# Side-chain replacements in a minibinder against arsenate reductase

The target was arsenate reductase from Alphaproteobacteria.

Target sequence: MITVWGLKNCDTCKKARTWLDDRSVLHSFKDVRADSLSPGDIQAWLDAVGADVLINRRGTTWRGLDDAAKARAEDSKTVVELLAANPALIKRPVFVAPDGTTVVGFGKAEQAKVEGLT

Starting binder sequence: SPIDIILSFGLDPFDSSQDIVEELIELGFKEPPSKEDVRKYMKKRRENLIKEGIIDEEIEKALKKLEEEHEDKIYEDVKKEYYGR

The two are predicted to dock like this:
Amino acid sequence: MITVWGLKNCDTCKKARTWLDDRSVLHSFKDVRADSLSPGDIQAWLDAVGADVLINRRGTTWRGLDDAAKARAEDSKTVVELLAANPALIKRPVFVAPDGTTVVGFGKAEQAKVEGLT
Amino acid sequence: SPIDIILSFGLDPFDSSQDIVEELIELGFKEPPSKEDVRKYMKKRRENLIKEGIIDEEIEKALKKLEEEHEDKIYEDVKKEYYGR
């Protein structure tokens, strides 16, 4: 069963869940703020897709960080703590298959990858 | 604060560029989005959020202000999304 991580009212997350429902794909949804996202989960996602893919550097949360906090996003020793403290910096949706395979985003390439997991 | 609520709900307008482009393509638009198209999309989105009871009028005003303050940057992201398809 695929887990979809995101934020409850994020439009792209809603589209992803509808897309899976239309394909009769069983999935669960977890909110990156509310549903006990662990540093271990974040590290596994960074390992799977890389920081350039995982980190949302365009949003309001990133724009609100000072330079010291932004520098922590570029350092493997500090990035997990930064994302755990600021879950809105994680791009959404994140699809996690039972075997740990991870897909981030919902473009056509990501949709093709997610279809390959079902 | 109202901004904190907006962000925690996943309503950051900077995250909307892909959704805006997809909506306009689904409606049959064949030209790149204009600023007015983005503005209309954002207004419809706020109206639906109110209608669905997800936000109240206080949060809607804060969301509108956030959208207006960053309109040019949001529009640049929408253009990049459109031309990157």

All structures and binding outcomes described here were predicted by computation, and none was measured.

## Step 1. Phe9Gln

Phe9, in the binder's first helix, made a backbone-to-backbone hydrogen bond with target Asn9. With glutamine in its place, the design far outperformed the starting sequence in silico and became the reference, the design on which further replacements were made and judged.

Gln9 kept the backbone bond, added another to target Cys10, and hydrogen-bonded to target Asn9 through its side chain. A polar group probably suited the neighborhood of this asparagine better than an aromatic ring did.

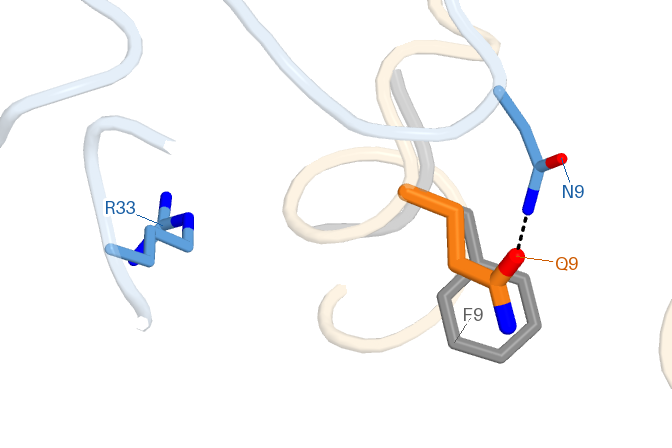
Phe9Gln near target Asn9 and Arg33, with the old side chain in gray, the new one in orange and target residues in blue. Throughout, dashed lines are the polar contacts of just the one model drawn; the text follows the consensus of the predictions, so the two can differ.

## Step 2. Phe14Ser and Asp15Trp

In the binder's second helix, Phe14 lay against target Arg58, Gly59 and Arg63, while Asp15 formed a hydrogen bond with target Asn56 and a salt bridge with target Arg92. The double replacement was far less likely to bind, by the model, and was dropped.

No reliable arrangement of the complex emerged. Serine offers little packing surface, and bulky, neutral tryptophan cannot form a salt bridge, so either change or both could have been responsible.

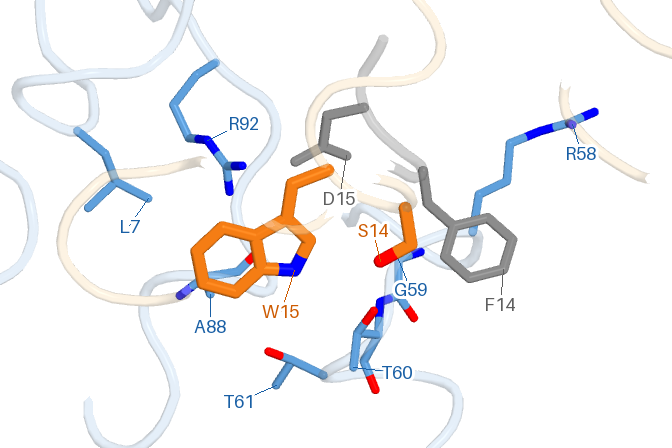
Phe14Ser and Asp15Trp overlaid on the reference pose, with target residues including Arg58, Gly59, Thr60 and Arg92.

## Step 3. Ser8Glu and Leu66Ser

Binder Ser8, in the first helix, rested against target Arg33, and Leu66, in the fourth, only grazed target Thr60. Replacing both gave a design that underperformed the reference in silico and was set aside.

Glu8 kept the packing and gained a salt bridge with target Arg33, whereas Ser66 had no lasting contact with the target. These contacts did not readily explain the decline. Losing the leucine may have loosened the binder's own fold, but that replacement was not tested alone.

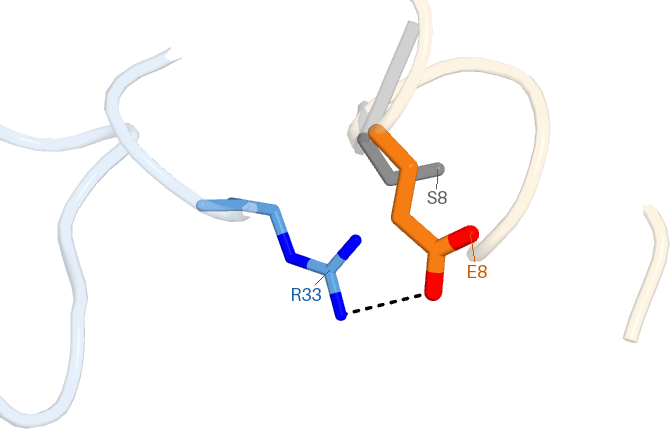
Ser8Glu beside target Arg33.

## Step 4. Ser8Asp

Binder Ser8, the neighbor of target Arg33, was next changed to aspartate. The model rated the variant about as likely to bind as the reference, and serine stayed.

Asp8 lay against the arginine and formed a salt bridge with it. Charged groups give up favorable contact with water when they pair, which may be why the new bridge brought no evident benefit.

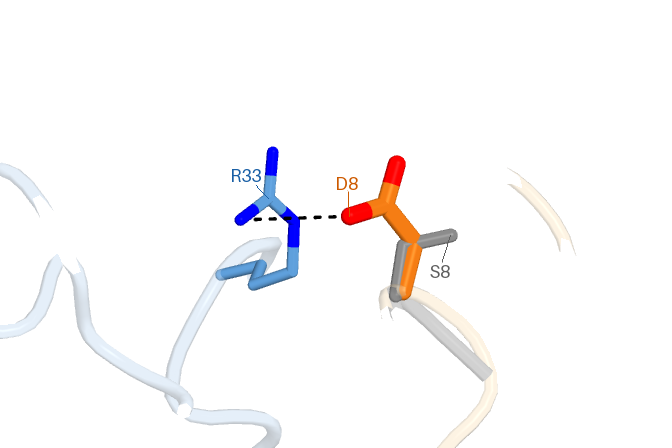
Ser8Asp beside target Arg33.

## Step 5. Asp12Asn

Asp12, in the loop between the binder's first two helices, packed against target Thr60 and hydrogen-bonded to both its backbone and its side chain. The asparagine variant underperformed by a wide margin in silico and was not kept.

The model could not place this binder on the target with any certainty. Asparagine is close to aspartate in size, but it is neutral and swaps an accepting oxygen for a donating amide group. The site therefore seemed to depend on the charge or hydrogen-bonding pattern of aspartate.

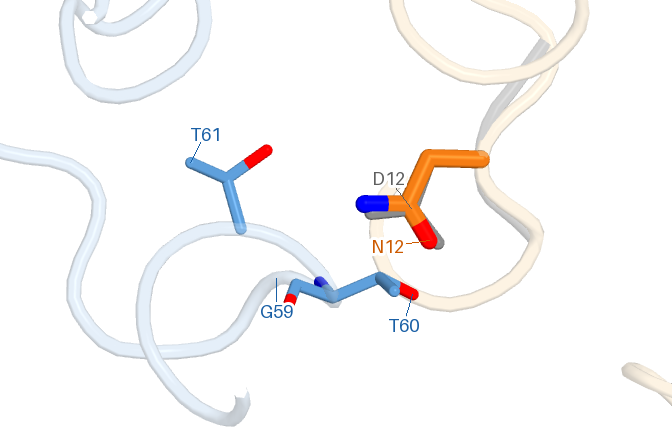
Asp12Asn overlaid on the reference pose, with target Gly59, Thr60 and Thr61.

## Step 6. Leu7Arg

Leu7, in the binder's first helix, also rested on target Thr60. Arginine here made binding far less likely, by the model, so leucine was retained.

Arg7 made only glancing contact with the target's Thr60 and Leu7. The binder's leucine had probably supplied a snug nonpolar surface for the threonine, which a long, charged side chain could not reproduce.

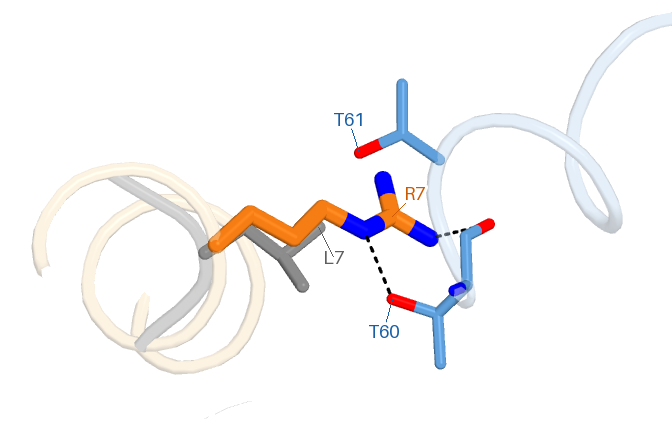
Leu7Arg near target Thr60 and Thr61.

## Step 7. Asp12Thr

Threonine replaced binder Asp12, the loop residue hydrogen-bonded to target Thr60. In silico, the variant fell far short of the reference and was discarded.

It had no dependable bound position from which to read contacts. Threonine can form hydrogen bonds, but its short, branched, neutral side chain presumably could not match the reach and geometry of the carboxylate.

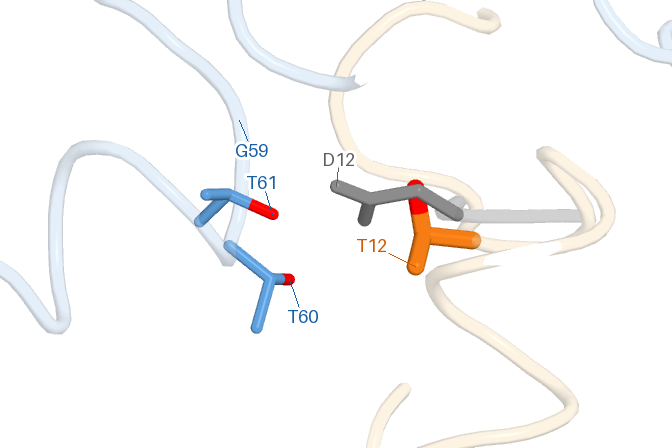
Asp12Thr superimposed on the reference pose, with target Gly59, Thr60 and Thr61.

## Step 8. Gln9Tyr

Binder Gln9 had backbone hydrogen bonds with target Asn9 and Cys10 and a side-chain bond to that same asparagine. With tyrosine, the design was less likely to bind, by the model, and the reference stood.

Tyr9 kept only the backbone bond to target Asn9, just as the original phenylalanine had. This suggested that a large ring suited the position poorly even when it carried a hydroxyl.

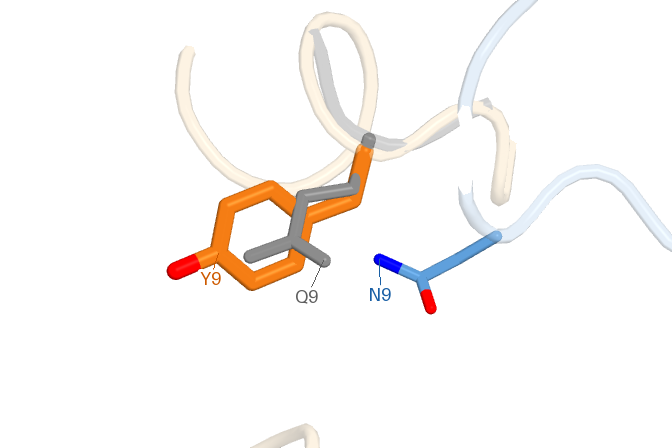
Gln9Tyr beside target Asn9.

## Step 9. Asp19Val

Asp19, in the binder's second helix, hydrogen-bonded to target Thr12 and both packed and formed a salt bridge with target Lys15. It also sat close to the negative charge of target Asp11. The valine variant outperformed the reference in silico and took its place, carrying Phe9Gln and Asp19Val forward.

Val19 lay against target Asp11 and Lys15. Elsewhere, binder Ser16 gained a hydrogen bond to target Asp11, and binder Glu23 and Glu26 formed salt bridges with target Lys15. Relief of charge repulsion probably outweighed the lost polar bonds, especially as other acidic residues took over pairing with the lysine.

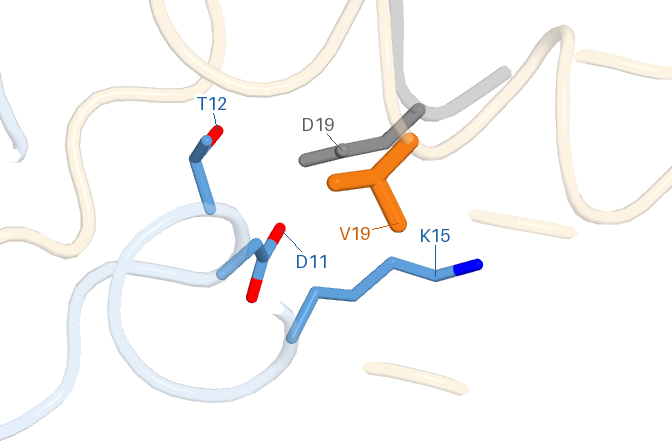
Asp19Val among target Asp11, Thr12 and Lys15.

## Step 10. Ser8Asp

In the new reference, binder Ser8 still touched target Arg33, and aspartate was tried again. Performance in silico was essentially unchanged, and the replacement was not adopted.

Asp8 once more added a salt bridge to its packing with the arginine. The same result in both backgrounds suggested that this ion pair contributed little overall.

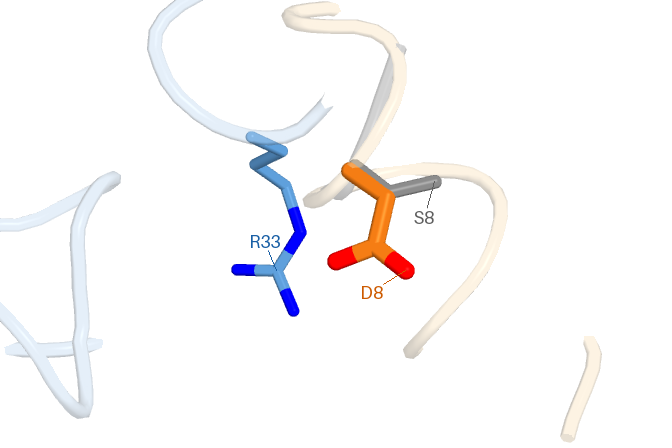
Ser8Asp next to target Arg33.

## Step 11. Gln9Ser

Binder Gln9 now hydrogen-bonded only to target Asn9, through both backbone and side chain. The serine variant ran about level with the reference in silico, and glutamine remained.

Ser9 preserved just the backbone bond, so glutamine's side-chain bond was apparently dispensable. Polar character without aromatic bulk may have mattered more than that particular contact.

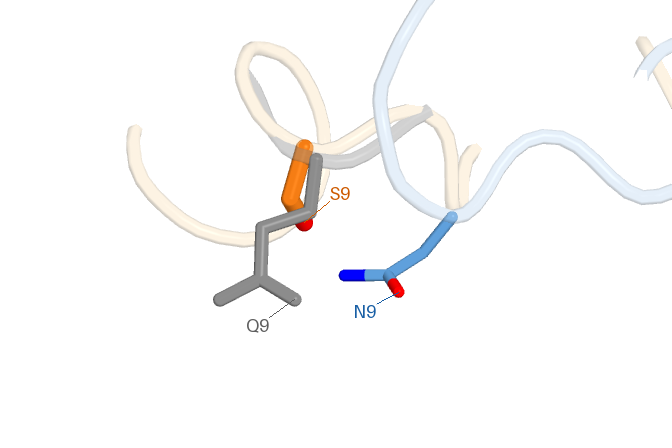
Gln9Ser beside target Asn9.

## Step 12. Phe14Gly and Ile54His

In this reference, binder Phe14 lay against target Gly59 and Arg63, and Ile54, in a binder loop, against target Asn9. Together, the replacements left the design less likely to bind, by the model, and neither was kept.

Gly14 merely brushed target Arg58 and Gly59, and His54 scarcely reached target Asn9. Binder Leu7 lost its packing with target Thr60, while target Arg58 lost both its salt bridge with binder Asp77 and its proximity to binder Lys80. New contacts joined binder Asp12, Ser17 and His70 to target Gly59, Arg58 and Thr60, respectively. These apparently did not make up for the lost nonpolar packing, and glycine may also have weakened the helix. The cost could not be assigned to either replacement alone.

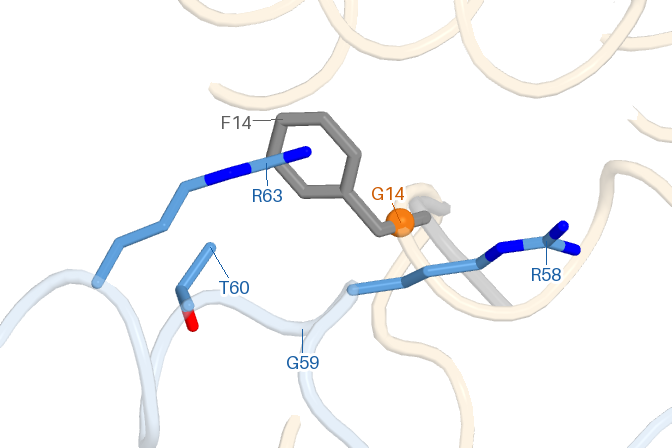
Phe14Gly near target Arg58, Gly59, Thr60 and Arg63.

## Step 13. Gly10Glu

Gly10, in the loop after the binder's first helix, lightly touched target Leu7, Asn9, Cys10 and Asp11. The glutamate variant heavily underperformed in silico and was rejected.

The prediction yielded no trustworthy complex. There may have been no room for a side chain so near the target, or the loop may have needed backbone angles that only glycine adopts easily. Light contact was thus a poor guide to how freely a position could vary.

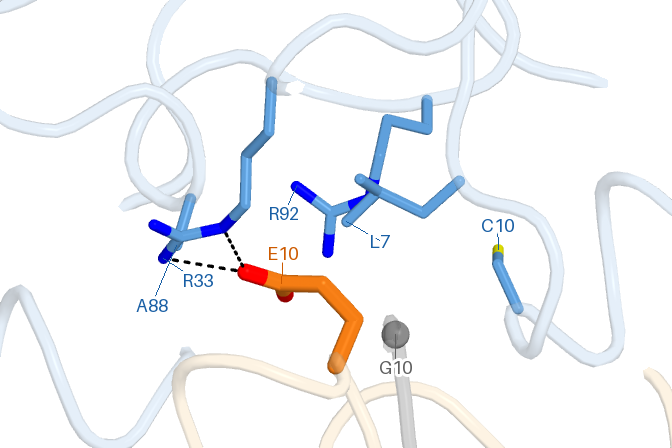
Gly10Glu among target Leu7, Cys10, Arg33, Ala88 and Arg92.

## Step 14. Ser8Glu and Lys80Leu

Binder Ser8 rested against target Arg33, while Lys80, in the binder's fourth helix, held its positive charge near target Arg58. By the model, the double variant was more likely to bind, and it became the reference.

Glu8 packed against target Arg33, this time without a salt bridge, and Leu80 made no persistent target contact. The bridge between binder Glu26 and target Lys15 disappeared. Removing repulsion near target Arg58 was a plausible source of the gain, since an acid at position 8 had shown no benefit earlier, but neither replacement was tested separately.

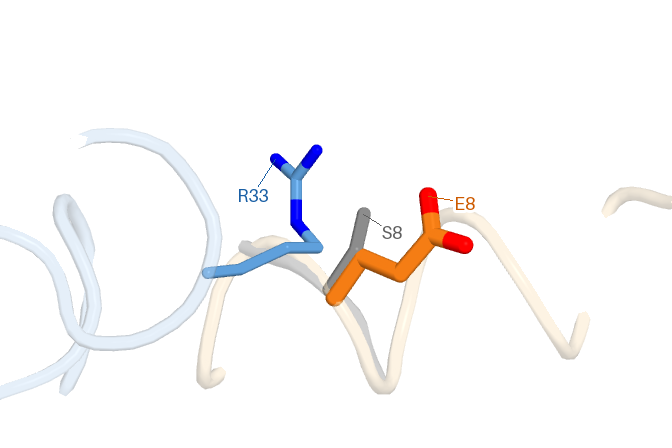
Ser8Glu next to target Arg33.

## Step 15. Asp12His

Binder Asp12, still packed against and hydrogen-bonded to target Thr60, was exchanged for histidine. Binding became far less likely, by the model, and aspartate was retained.

His12 had no stable contact with the target. Its larger, mostly neutral ring probably could not reproduce the carboxylate's hydrogen bonds, in keeping with the results for asparagine and threonine.

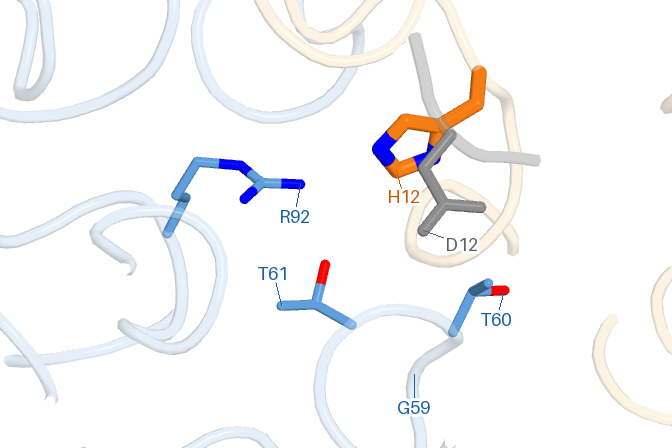
Asp12His near target Gly59, Thr60, Thr61 and Arg92.

## Step 16. Gln9Ala

Alanine replaced binder Gln9, which bonded to target Asn9 through backbone and side chain. This design underperformed the reference in silico and was not carried forward.

Ala9 retained the backbone bond, and binder Arg45 gained packing against target Asp11. Serine had lost the same side-chain bond without penalty, so the contacts alone did not explain the decline. A general preference for a polar, nonaromatic residue would fit all the variants at this position.

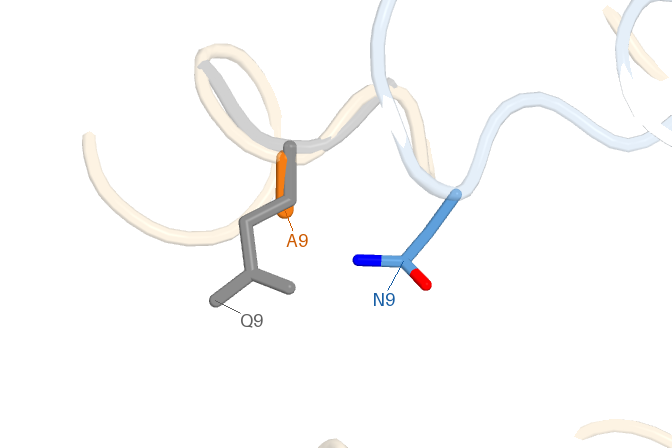
Gln9Ala beside target Asn9.

## The final design

The best design overall came from step 14 and carried Ser8Glu, Phe9Gln, Asp19Val and Lys80Leu. It far outperformed the starting binder in silico, and its interface was predicted with confidence.

Final binder sequence: SPIDIILEQGLDPFDSSQVIVEELIELGFKEPPSKEDVRKYMKKRRENLIKEGIIDEEIEKALKKLEEEHEDKIYEDVKLEYYGR

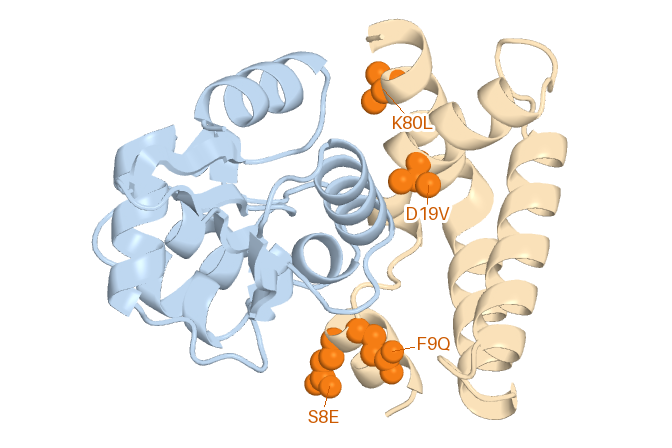
The whole final complex, with the target in pale blue, the binder in pale orange and the side chains that differ from the start as orange spheres.

## What the target wants from a binder

The predictions favored an interface centered on binder positions 7 to 15. Against target Thr60, they called for nonpolar leucine at position 7 and hydrogen-bonding aspartate at 12, with glycine at 10 in the intervening turn. Position 9, whose backbone paired with target Asn9, did best with glutamine or serine. The favored designs also kept an aromatic ring at 14 against target Arg58, Gly59 and Arg63, an acid at 15 for target Asn56 and Arg92, and isoleucine at 54 against target Asn9, although these were changed only in paired replacements.

Around this center, the predictions favored avoiding like charges. Valine was preferred to aspartate at position 19, near target Asp11, with binder Glu23 pairing with target Lys15. Less certainly, a neutral residue was preferred at 80, where lysine had approached target Arg58. An added salt bridge from position 8 to target Arg33 offered little. The changes to avoid, by the model, were arginine at 7, an aromatic ring or alanine at 9, glutamate at 10, and even a close substitute for aspartate at 12.